# Designing an antibody Fv against phosphoribosyl-ATP pyrophosphatase

The target is phosphoribosyl-ATP pyrophosphatase from Hydrogenovibrio crunogenus.

Target sequence: MSNDILLQLDKILDARKTESPETSYVASLYEKGLDKILKKVGEEATETVMAAKDAEYTQNNDNLVYEVADLWFHTLILLSHQGLSSTDITNELQKRFGLSGHEEKANRSKNDA

Starting Fv, with VH and VL each numbered sequentially: VH: QVQLVQSGAEVKKPGSSVKVSCKASGGSIRDFAISWVRQAPGQGLEWMGWIILLLDTTNYAQKFQGRVIITADESSNTAYMELNSLKSEDTAVYYCAKVYTENPDSVLRGPHNPLDIWGQGTMVTVSS VL: DIVLTQTPLSLPVSLGDQASISCRSSQSIPPRSKIGLIHWYLQKPGQSPKLLIYKISNRFSGVPDRFSGSGSGTDFTLKISRVEAEDLGVYFCSQDGYGGPTTFGAGTKLELK

A model of the two together, with the target as the first chain:
């Protein structure tokens, strides 16, 4: 639970908002702004498509996983730039399947009958 | 310019442990991965593991799993490699090396890059 | 684990010669791969290895242009167009394993005839 890599990345990406663009790639993207971040997302999506097609011939999905991870990384930067995190995405997915009540049940305070 | 300076040579008996230090300067150890590689006399290079302090993550080669512990201390800017239950075949020069960062924050995307800055090496001799 | 096989193990040369060192990977590296790529190091006597070529063909900073790397699939080559005295030593190829260990070739000793 506390070892969730997405939650760790969310915290680091948020912290990068106060770092120097000269020493942080993520900070440089925040400085350049939304259009640059969106361009990176599009580029990584294209790399993902190509890696998936390459895997048909190589019979190996390692590069596909690498590119999807890199795509996720840049979408996390996009979310962070907009004041969101990976938690907003998992909450949305849970909402679509009616699963958000599980966390509410788990987090309920004791109620006197 | 990042530089890595390692602790001095050690002579050890079989069954003991060794802890080699690797002090970084010219950059924070938090900003990159440190890999450990050894070289037995007259032989090739053998990867032992890496640490990414920023992500509190280590990875060890299966051969050393259970015998190696790689740590880092941000306050002293130093990484450490401890190898336990030493055998004569552990006689080698032990290197720490920085994983190459093509861009700032490359460590957040993983440590799968070549080794661009190497320490000077630490000879560990295990004599029976 | 990916095995890298270097040939030759010893390469006697005269200064000014062209030298060619081969590295064969036990696993094919597909086009546009971002992982498992071949890198080359030089270790001079009594020194630590130094990075020469990374990701098949990119010269590392400060490496003279007489060094070049090439290859695809399973076959990779380091070439030195005109050997100089400071080029003598042992050359290692390596790959930076994704999901597995980094591995190295056994080395090729470049030495004077």
């Amino acid at each position: 639970m506390s070892n969730d890599i997405l939650l760790q990345l969310d915290k680091i990406l948020d912290a990068r908002k106060t770092e120097s663009p000269e020493t942080s790639y993520v900070a440089s993207l925040y400085e350049k702004g939304l259009d640059k971040i969106l361009k990176k997302v599009g580029e990584e999506a294209t790399e993902t498509v190509m890696a998936a097609k390459d895997a048909e011939y190589t019979q190996n999905n390692d590069n596909l996983v690498y590119e999807v991870a890199d795509l996720w990384f840049h979408t996390l930067i996009l979310l962070s730039h907009q004041g969101l995190s990976s938690t907003d995405i998992t909450n949305e997915l849970q909402k679509r399947f009616g699963l958000s009540g599980h966390e509410e049940k788990a987090n309920r305070s004791k109620n006197d009958a | 310019q990042v530089q890595l300076v390692q602790s001095g040579a050690e002579v050890k008996k079989p069954g003991s442990s060794v802890k080699v230090s690797c002090k970084a300067s010219g950059g924070s150890i938090r900003d990159f991965a440190i890999s450990w590689v050894r070289q037995a006399p007259g032989q090739g290079l053998e990867w032992m593991g890496w640490i990414i302090l920023l992500l509190d993550t280590t990875n060890y080669a299966q051969k050393f799993q259970g015998r190696v512990i790689i740590t880092a201390d941000e306050s002293s800017n130093t990484a450490y490699m401890e190898l336990n239950s030493l055998k004569s075949e552990d006689t080698a020069v032990y290197y720490c090396a920085k994983v190459y960062t093509e861009n700032p924050d490359s460590v957040l995307r993983g440590p799968h890059n070549p080794l661009d800055i190497w320490g000077q090496g630490t000879m560990v001799t295990v004599s029976s | 684990d990916i095995v890298l096989t270097q040939t030759p193990l010893s390469l006697p040369v005269s200064l000014g010669d062209q030298a060619s060192i081969s590295c064969r990977s036990s696993q094919s590296i597909p086009p546009r791969s971002k992982i498992g790529l071949i890198h080359w190091y030089l270790q001079k006597p009594g020194q630590s290895p130094k990075l020469l070529i990374y990701k098949i063909s990119n010269r590392f900073s400060g490496v003279p242009d007489r060094f070049s790397g090439s290859g695809s699939g399973t076959d990779f080559t380091l070439k030195i167009s005109r050997v100089e005295a400071e080029d003598l030593g042992v050359y290692f190829c390596s790959q930076d394993g994704y999901g597995g260990p980094t591995t190295f070739g056994a080395g090729t000793k470049l030495e004077l005839k």

All structures and binding changes here are computed predictions, not laboratory measurements.

## 1. VH D105E/VL I35V

VH Asp105, in CDR-H3, forms a salt bridge with target Arg16 and hydrogen bonds to Ser24 and the backbone of Tyr25 and Val26. VL Ile35, in CDR-L1, rests against target Asp62, Asn63 and Tyr66. The predicted call on the pair: worse than the starting design, which remains the baseline.

Glu105 keeps Arg16 and Ser24 but loses the backbone bonds, perhaps because it is too long, and the smaller Val35 reaches only Tyr66. Either loss could be responsible.

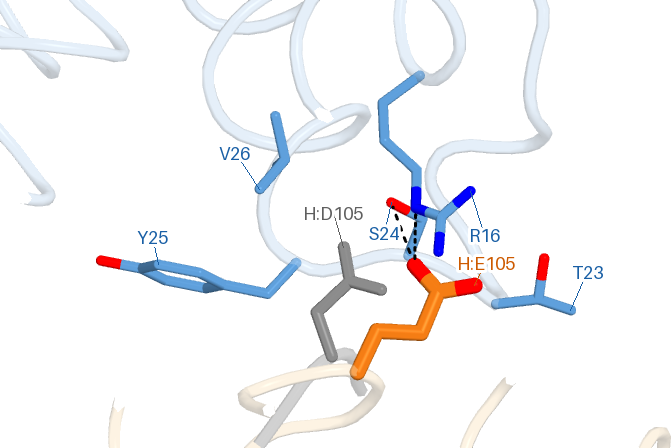
VH D105E, with the old side chain gray, the new one orange, and target residues including Arg16, Ser24, Tyr25 and Val26 blue. These views use one predicted model apiece and draw its polar contacts as dashes; only those that persist from model to model count as bonds in the text.

## 2. VH R109Y

VH Arg109, in CDR-H3, pairs with target Asp70 and lies against Phe73. Relative to the baseline, R109Y sharply lowers predicted affinity.

The mutant cannot be placed reliably on the target. Tyrosine offers a ring for packing but no positive charge, so the missing salt bridge is a likely cause.

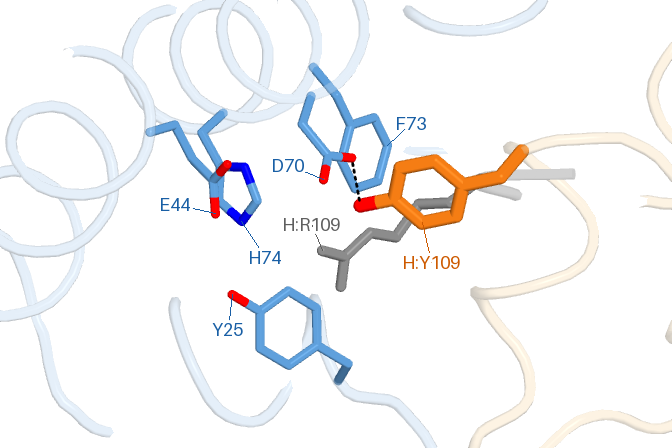
VH R109Y beside target Glu44, Asp70 and Phe73.

## 3. VL S33N

VL Ser33, in CDR-L1, hydrogen bonds to target Asn63. The model says S33N strengthens the interface, and this mutant becomes the baseline.

Asn33 packs against Asn63 without the hydrogen bond, while VL Tyr98 loses contact with target Tyr66. These changes do not explain the gain.

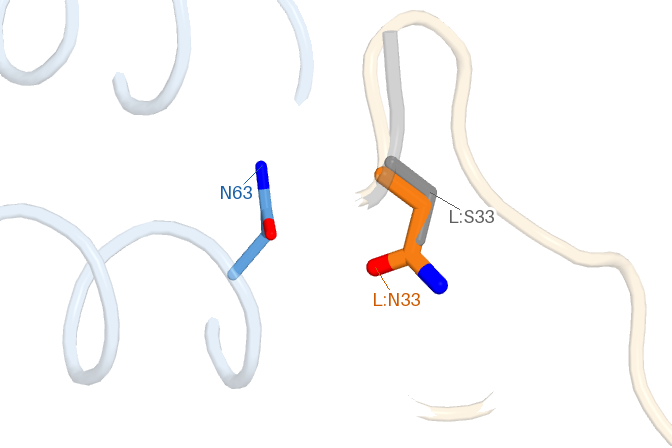
VL S33N beside target Asn63.

## 4. VH V107P

VH Val107, in CDR-H3, makes no consistent contact with the target. Against the baseline, V107P likely loses heavily on predicted binding.

No dependable binding mode emerges. Proline restricts the backbone and removes an amide hydrogen, which may distort the loop carrying VH Asp105, Leu108 and Arg109.

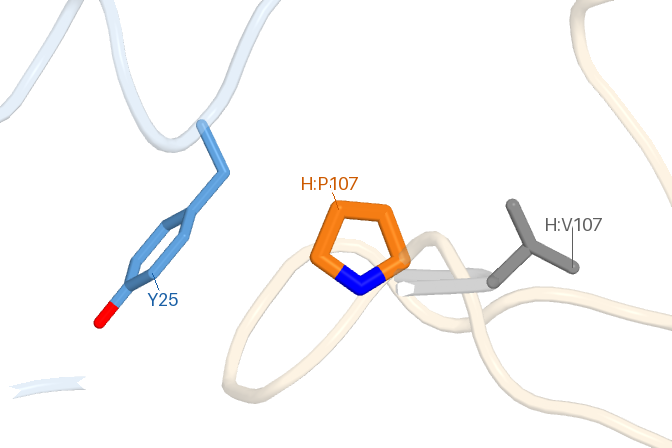
VH V107P, overlaid on the baseline pose, near target Tyr25.

## 5. VH L54F/N103I

VH Leu54, in CDR-H2, touches target Ile12, while VH Asn103, in CDR-H3, has no regular partner. The predicted call: far worse.

The complex is too uncertain to read contacts from. Phenylalanine may crowd Ile12, or isoleucine may unsettle CDR-H3, but their effects cannot be separated.

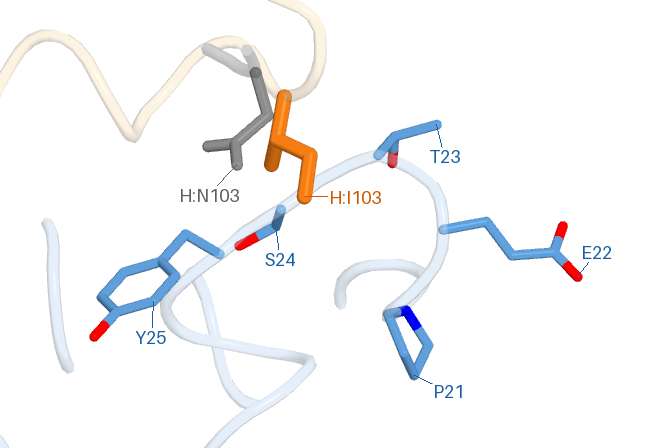
VH N103I beside the target stretch from Pro21 to Tyr25.

## 6. VL I35S

In the current baseline, VL Ile35 sits against target Asp62 and Tyr66. I35S greatly lowers the expected affinity.

The model finds no convincing arrangement. Small, polar serine probably cannot cover the Tyr66 ring as isoleucine does.

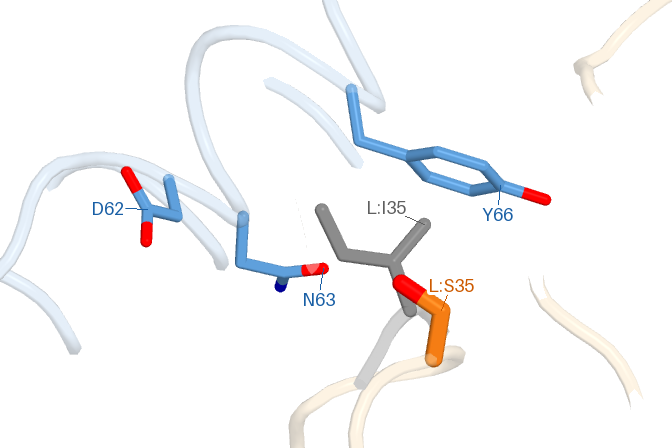
VL I35S with target Asp62, Asn63 and Tyr66.

## 7. VH L108W

VH Leu108, in CDR-H3, meets the target's hydrophobic Ile12 and Phe73. The model says L108W severely weakens the interface.

The mutant's placement is uncertain. Tryptophan is also hydrophobic, so its bulk and rigid shape are the likelier problem.

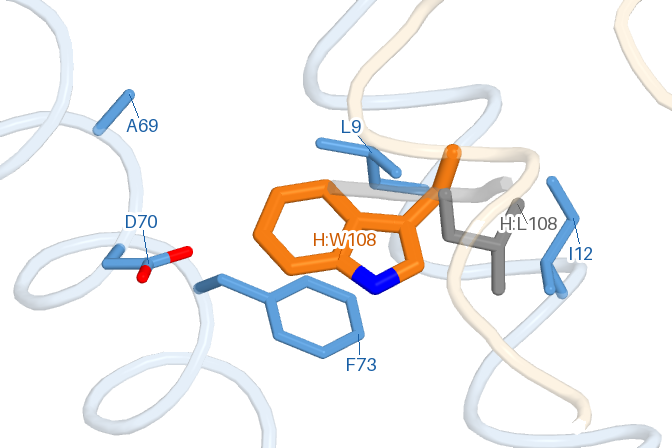
VH L108W among target Leu9, Ile12 and Phe73.

## 8. VH L55Q

VH Leu55, in CDR-H2, only grazes target Ile5, Gln8, Leu9 and Ile12. Against the baseline, L55Q is predicted to lose on binding by a wide margin.

No trustworthy pose results. Even light contact may shield this mostly hydrophobic helix face from water, a job that suits polar glutamine poorly.

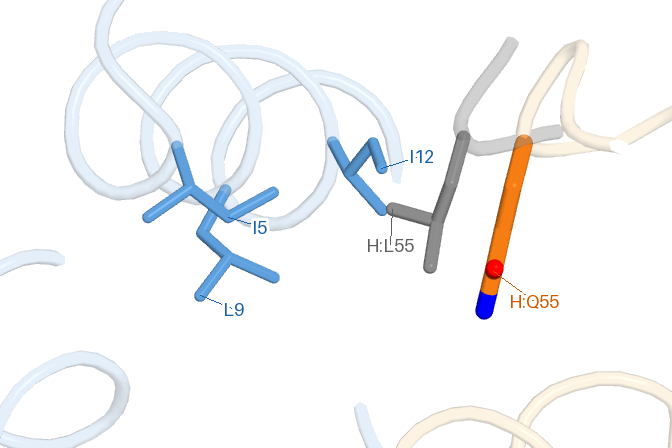
VH L55Q facing target Ile5, Leu9 and Ile12.

## 9. VL R32T

VL Arg32, in CDR-L1, lies along target Met50 and forms a salt bridge with Asp54. The computed call on R32T: far worse.

Its contacts cannot be assigned with confidence. Threonine lacks the charge for Asp54 and probably the reach for Met50.

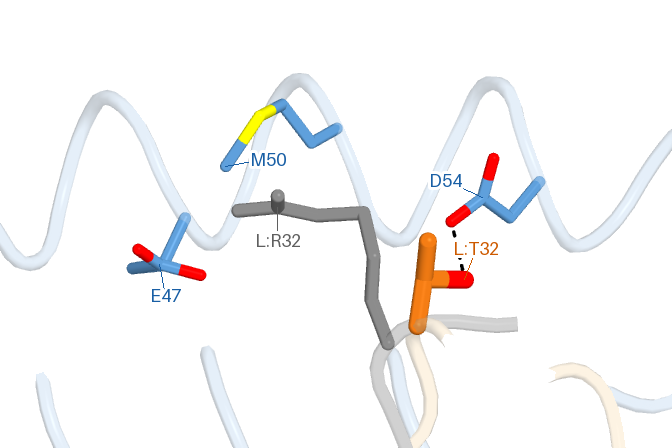
VL R32T near target Glu47, Met50 and Asp54.

## 10. VH P104I

VH Pro104, in CDR-H3, touches Thr23 in a target loop. Compared with the baseline, P104I greatly raises predicted affinity, and it is carried forward alongside VL S33N.

Ile104 packs against target Arg16, Glu19 and Ser24, and its backbone hydrogen bonds to that of Thr23. Neighbouring VH Asp105 also gains packing against Arg16. Replacing proline frees a backbone amide and relaxes the loop, which plausibly allows the new bond while the branched side chain covers more surface.

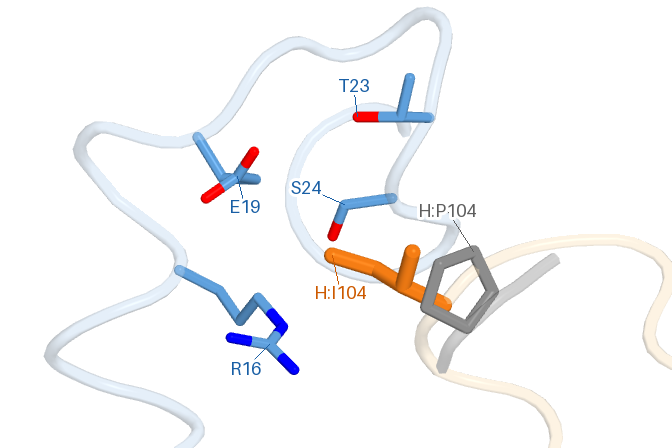
VH P104I with target Arg16, Glu19, Thr23 and Ser24.

## 11. VH I104F/VL G99A

VH Ile104 holds the contacts just described, and VL Gly99, in CDR-L3, hydrogen bonds through its backbone to target Asp62. The model says the pair weakens the interface drastically.

The binding geometry is unresolved. The aromatic ring may fit poorly, or alanine may strain a backbone shape suited to glycine. Neither mutation is tested alone.

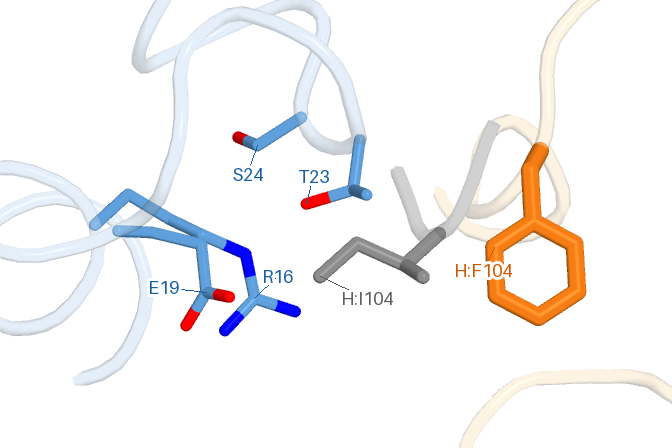
VH I104F, overlaid on the baseline pose, with target Arg16, Glu19, Thr23 and Ser24.

## 12. VH D105Q

VH Asp105 still bridges to target Arg16 and hydrogen bonds to Ser24, Tyr25 and Val26. Against the baseline, D105Q likely loses badly on modelled binding.

No reliable complex emerges. Glutamine is neutral and, like the glutamate of mutant 1, longer than aspartate. Both results fit a site that prefers a short, negatively charged side chain.

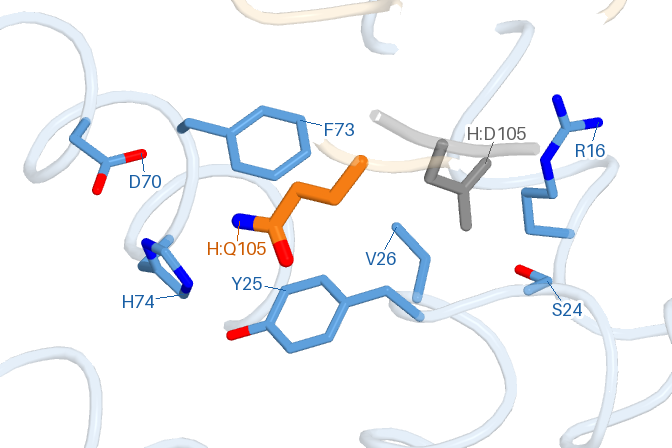
VH D105Q, overlaid on the baseline pose, near target Arg16, Ser24, Tyr25 and Val26.

## 13. VL R32L/G99A

VL Arg32 engages target Met50 and Asp54, and the VL Gly99 backbone bonds to target Asp62. The predicted call: worse.

Leu32 merely brushes target Asn63, and Ala99 only skims Asp62. VL Lys34 gains packing against target Glu67, and VL Tyr98 against Val65 and Tyr66, while VH Asp105 loses its packing against Arg16. The lost salt bridge and hydrogen bond may outweigh these gains, though each mutation's share is unknown.

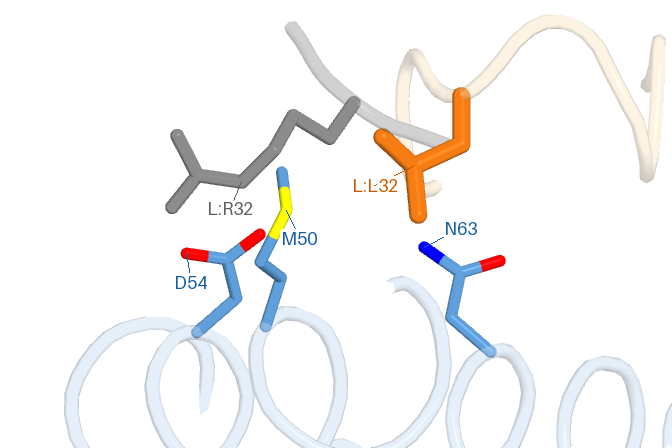
VL R32L with target Met50, Asp54 and Asn63.

## 14. VL N33S/P101V

VL Asn33, here returned to serine, touches target Asn63. VL Pro101, in CDR-L3, has no lasting target contact. Together the mutations raise predicted affinity over the baseline, and both are kept.

Ser33 regains its hydrogen bond to Asn63, while Val101 finds no steady partner. VH His112 now meets target Tyr66, and VL Gln27 meets target Asn60. However, VH Leu108 loses target Leu9, and VH Arg109 approaches the target's similarly charged Lys40. Since serine trailed asparagine in mutant 3, an indirect effect of P101V on loop shape is plausible, but no mutant isolates it.

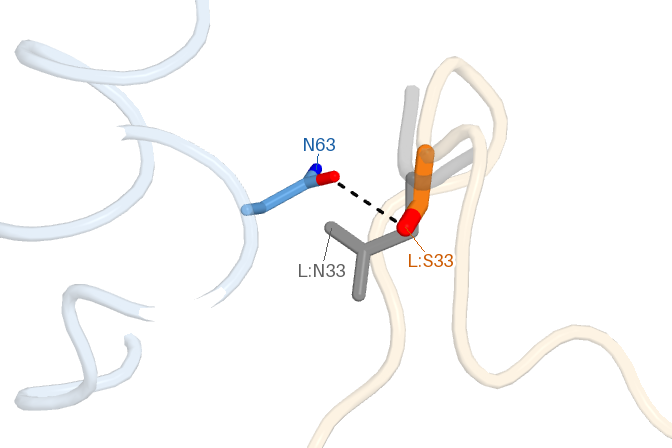
VL N33S beside target Asn63.

## 15. VH N103H/L108V

VH Asn103 now rests on target Tyr25, and VH Leu108 on Ile12 and Phe73. The model says N103H/L108V greatly weakens the interface, so the baseline stands.

His103 spans target Thr23 to Tyr25, and Val108 keeps Phe73 but trades Ile12 for Leu9. VH Asp105 gains packing against Tyr25, while VH Ile104 loses Arg16. Valine may underfill the hydrophobic patch, or histidine may displace the loop. Added contacts do not guarantee a better prediction.

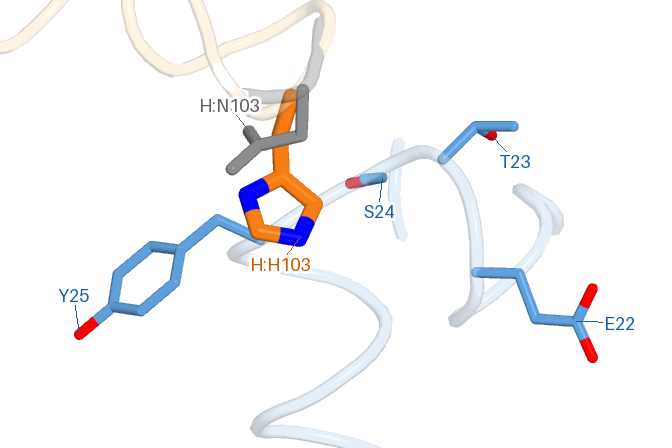
VH N103H beside target Glu22, Thr23, Ser24 and Tyr25.

## What the predictions favor

The best design is mutant 14, predicted to bind far better than the start, with a confidently modelled interface. Because VL position 33 reverts, its only net mutations are VH P104I and VL P101V.

Final sequence: VH: QVQLVQSGAEVKKPGSSVKVSCKASGGSIRDFAISWVRQAPGQGLEWMGWIILLLDTTNYAQKFQGRVIITADESSNTAYMELNSLKSEDTAVYYCAKVYTENIDSVLRGPHNPLDIWGQGTMVTVSS VL: DIVLTQTPLSLPVSLGDQASISCRSSQSIPPRSKIGLIHWYLQKPGQSPKLLIYKISNRFSGVPDRFSGSGSGTDFTLKISRVEAEDLGVYFCSQDGYGGVTTFGAGTKLELK

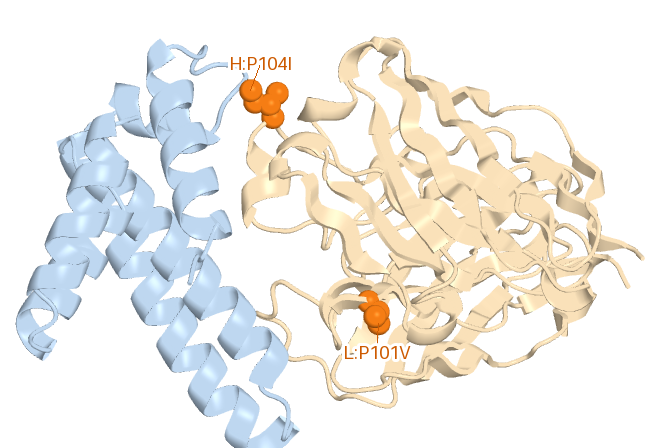
The final complex, with the target pale blue, the binder pale orange, and side chains that differ from the start as orange spheres.

In CDR-H3, the predictions favor isoleucine at VH 104 and aspartate at VH 105, facing target Arg16 and the stretch from Thr23 to Val26. They favor arginine at VH 109, which ends up bridging target Glu44 and Asp70. The target's hydrophobic surface around Ile5, Ile12 and Phe73 appears to suit medium-sized aliphatic residues, here the leucines at VH 54, 55 and 108.

On VL, they favor a long, positive side chain at 32, near target Met50 and Asp54, although only the Met50 contact persists in the final model. They also favor hydrophobic isoleucine at 35 against target Tyr66, while position 33 accepts serine or asparagine. VL Lys34, never mutated, pairs with target Glu47 and Glu67, and VL Gly99 supplies a backbone bond to target Asp62.

The predictions argue against removing charges from salt bridges, making hydrophobic contacts polar, and placing proline at VH 107. Swapping aliphatic residues for large aromatics also fares poorly, although only VH L108W tests this alone.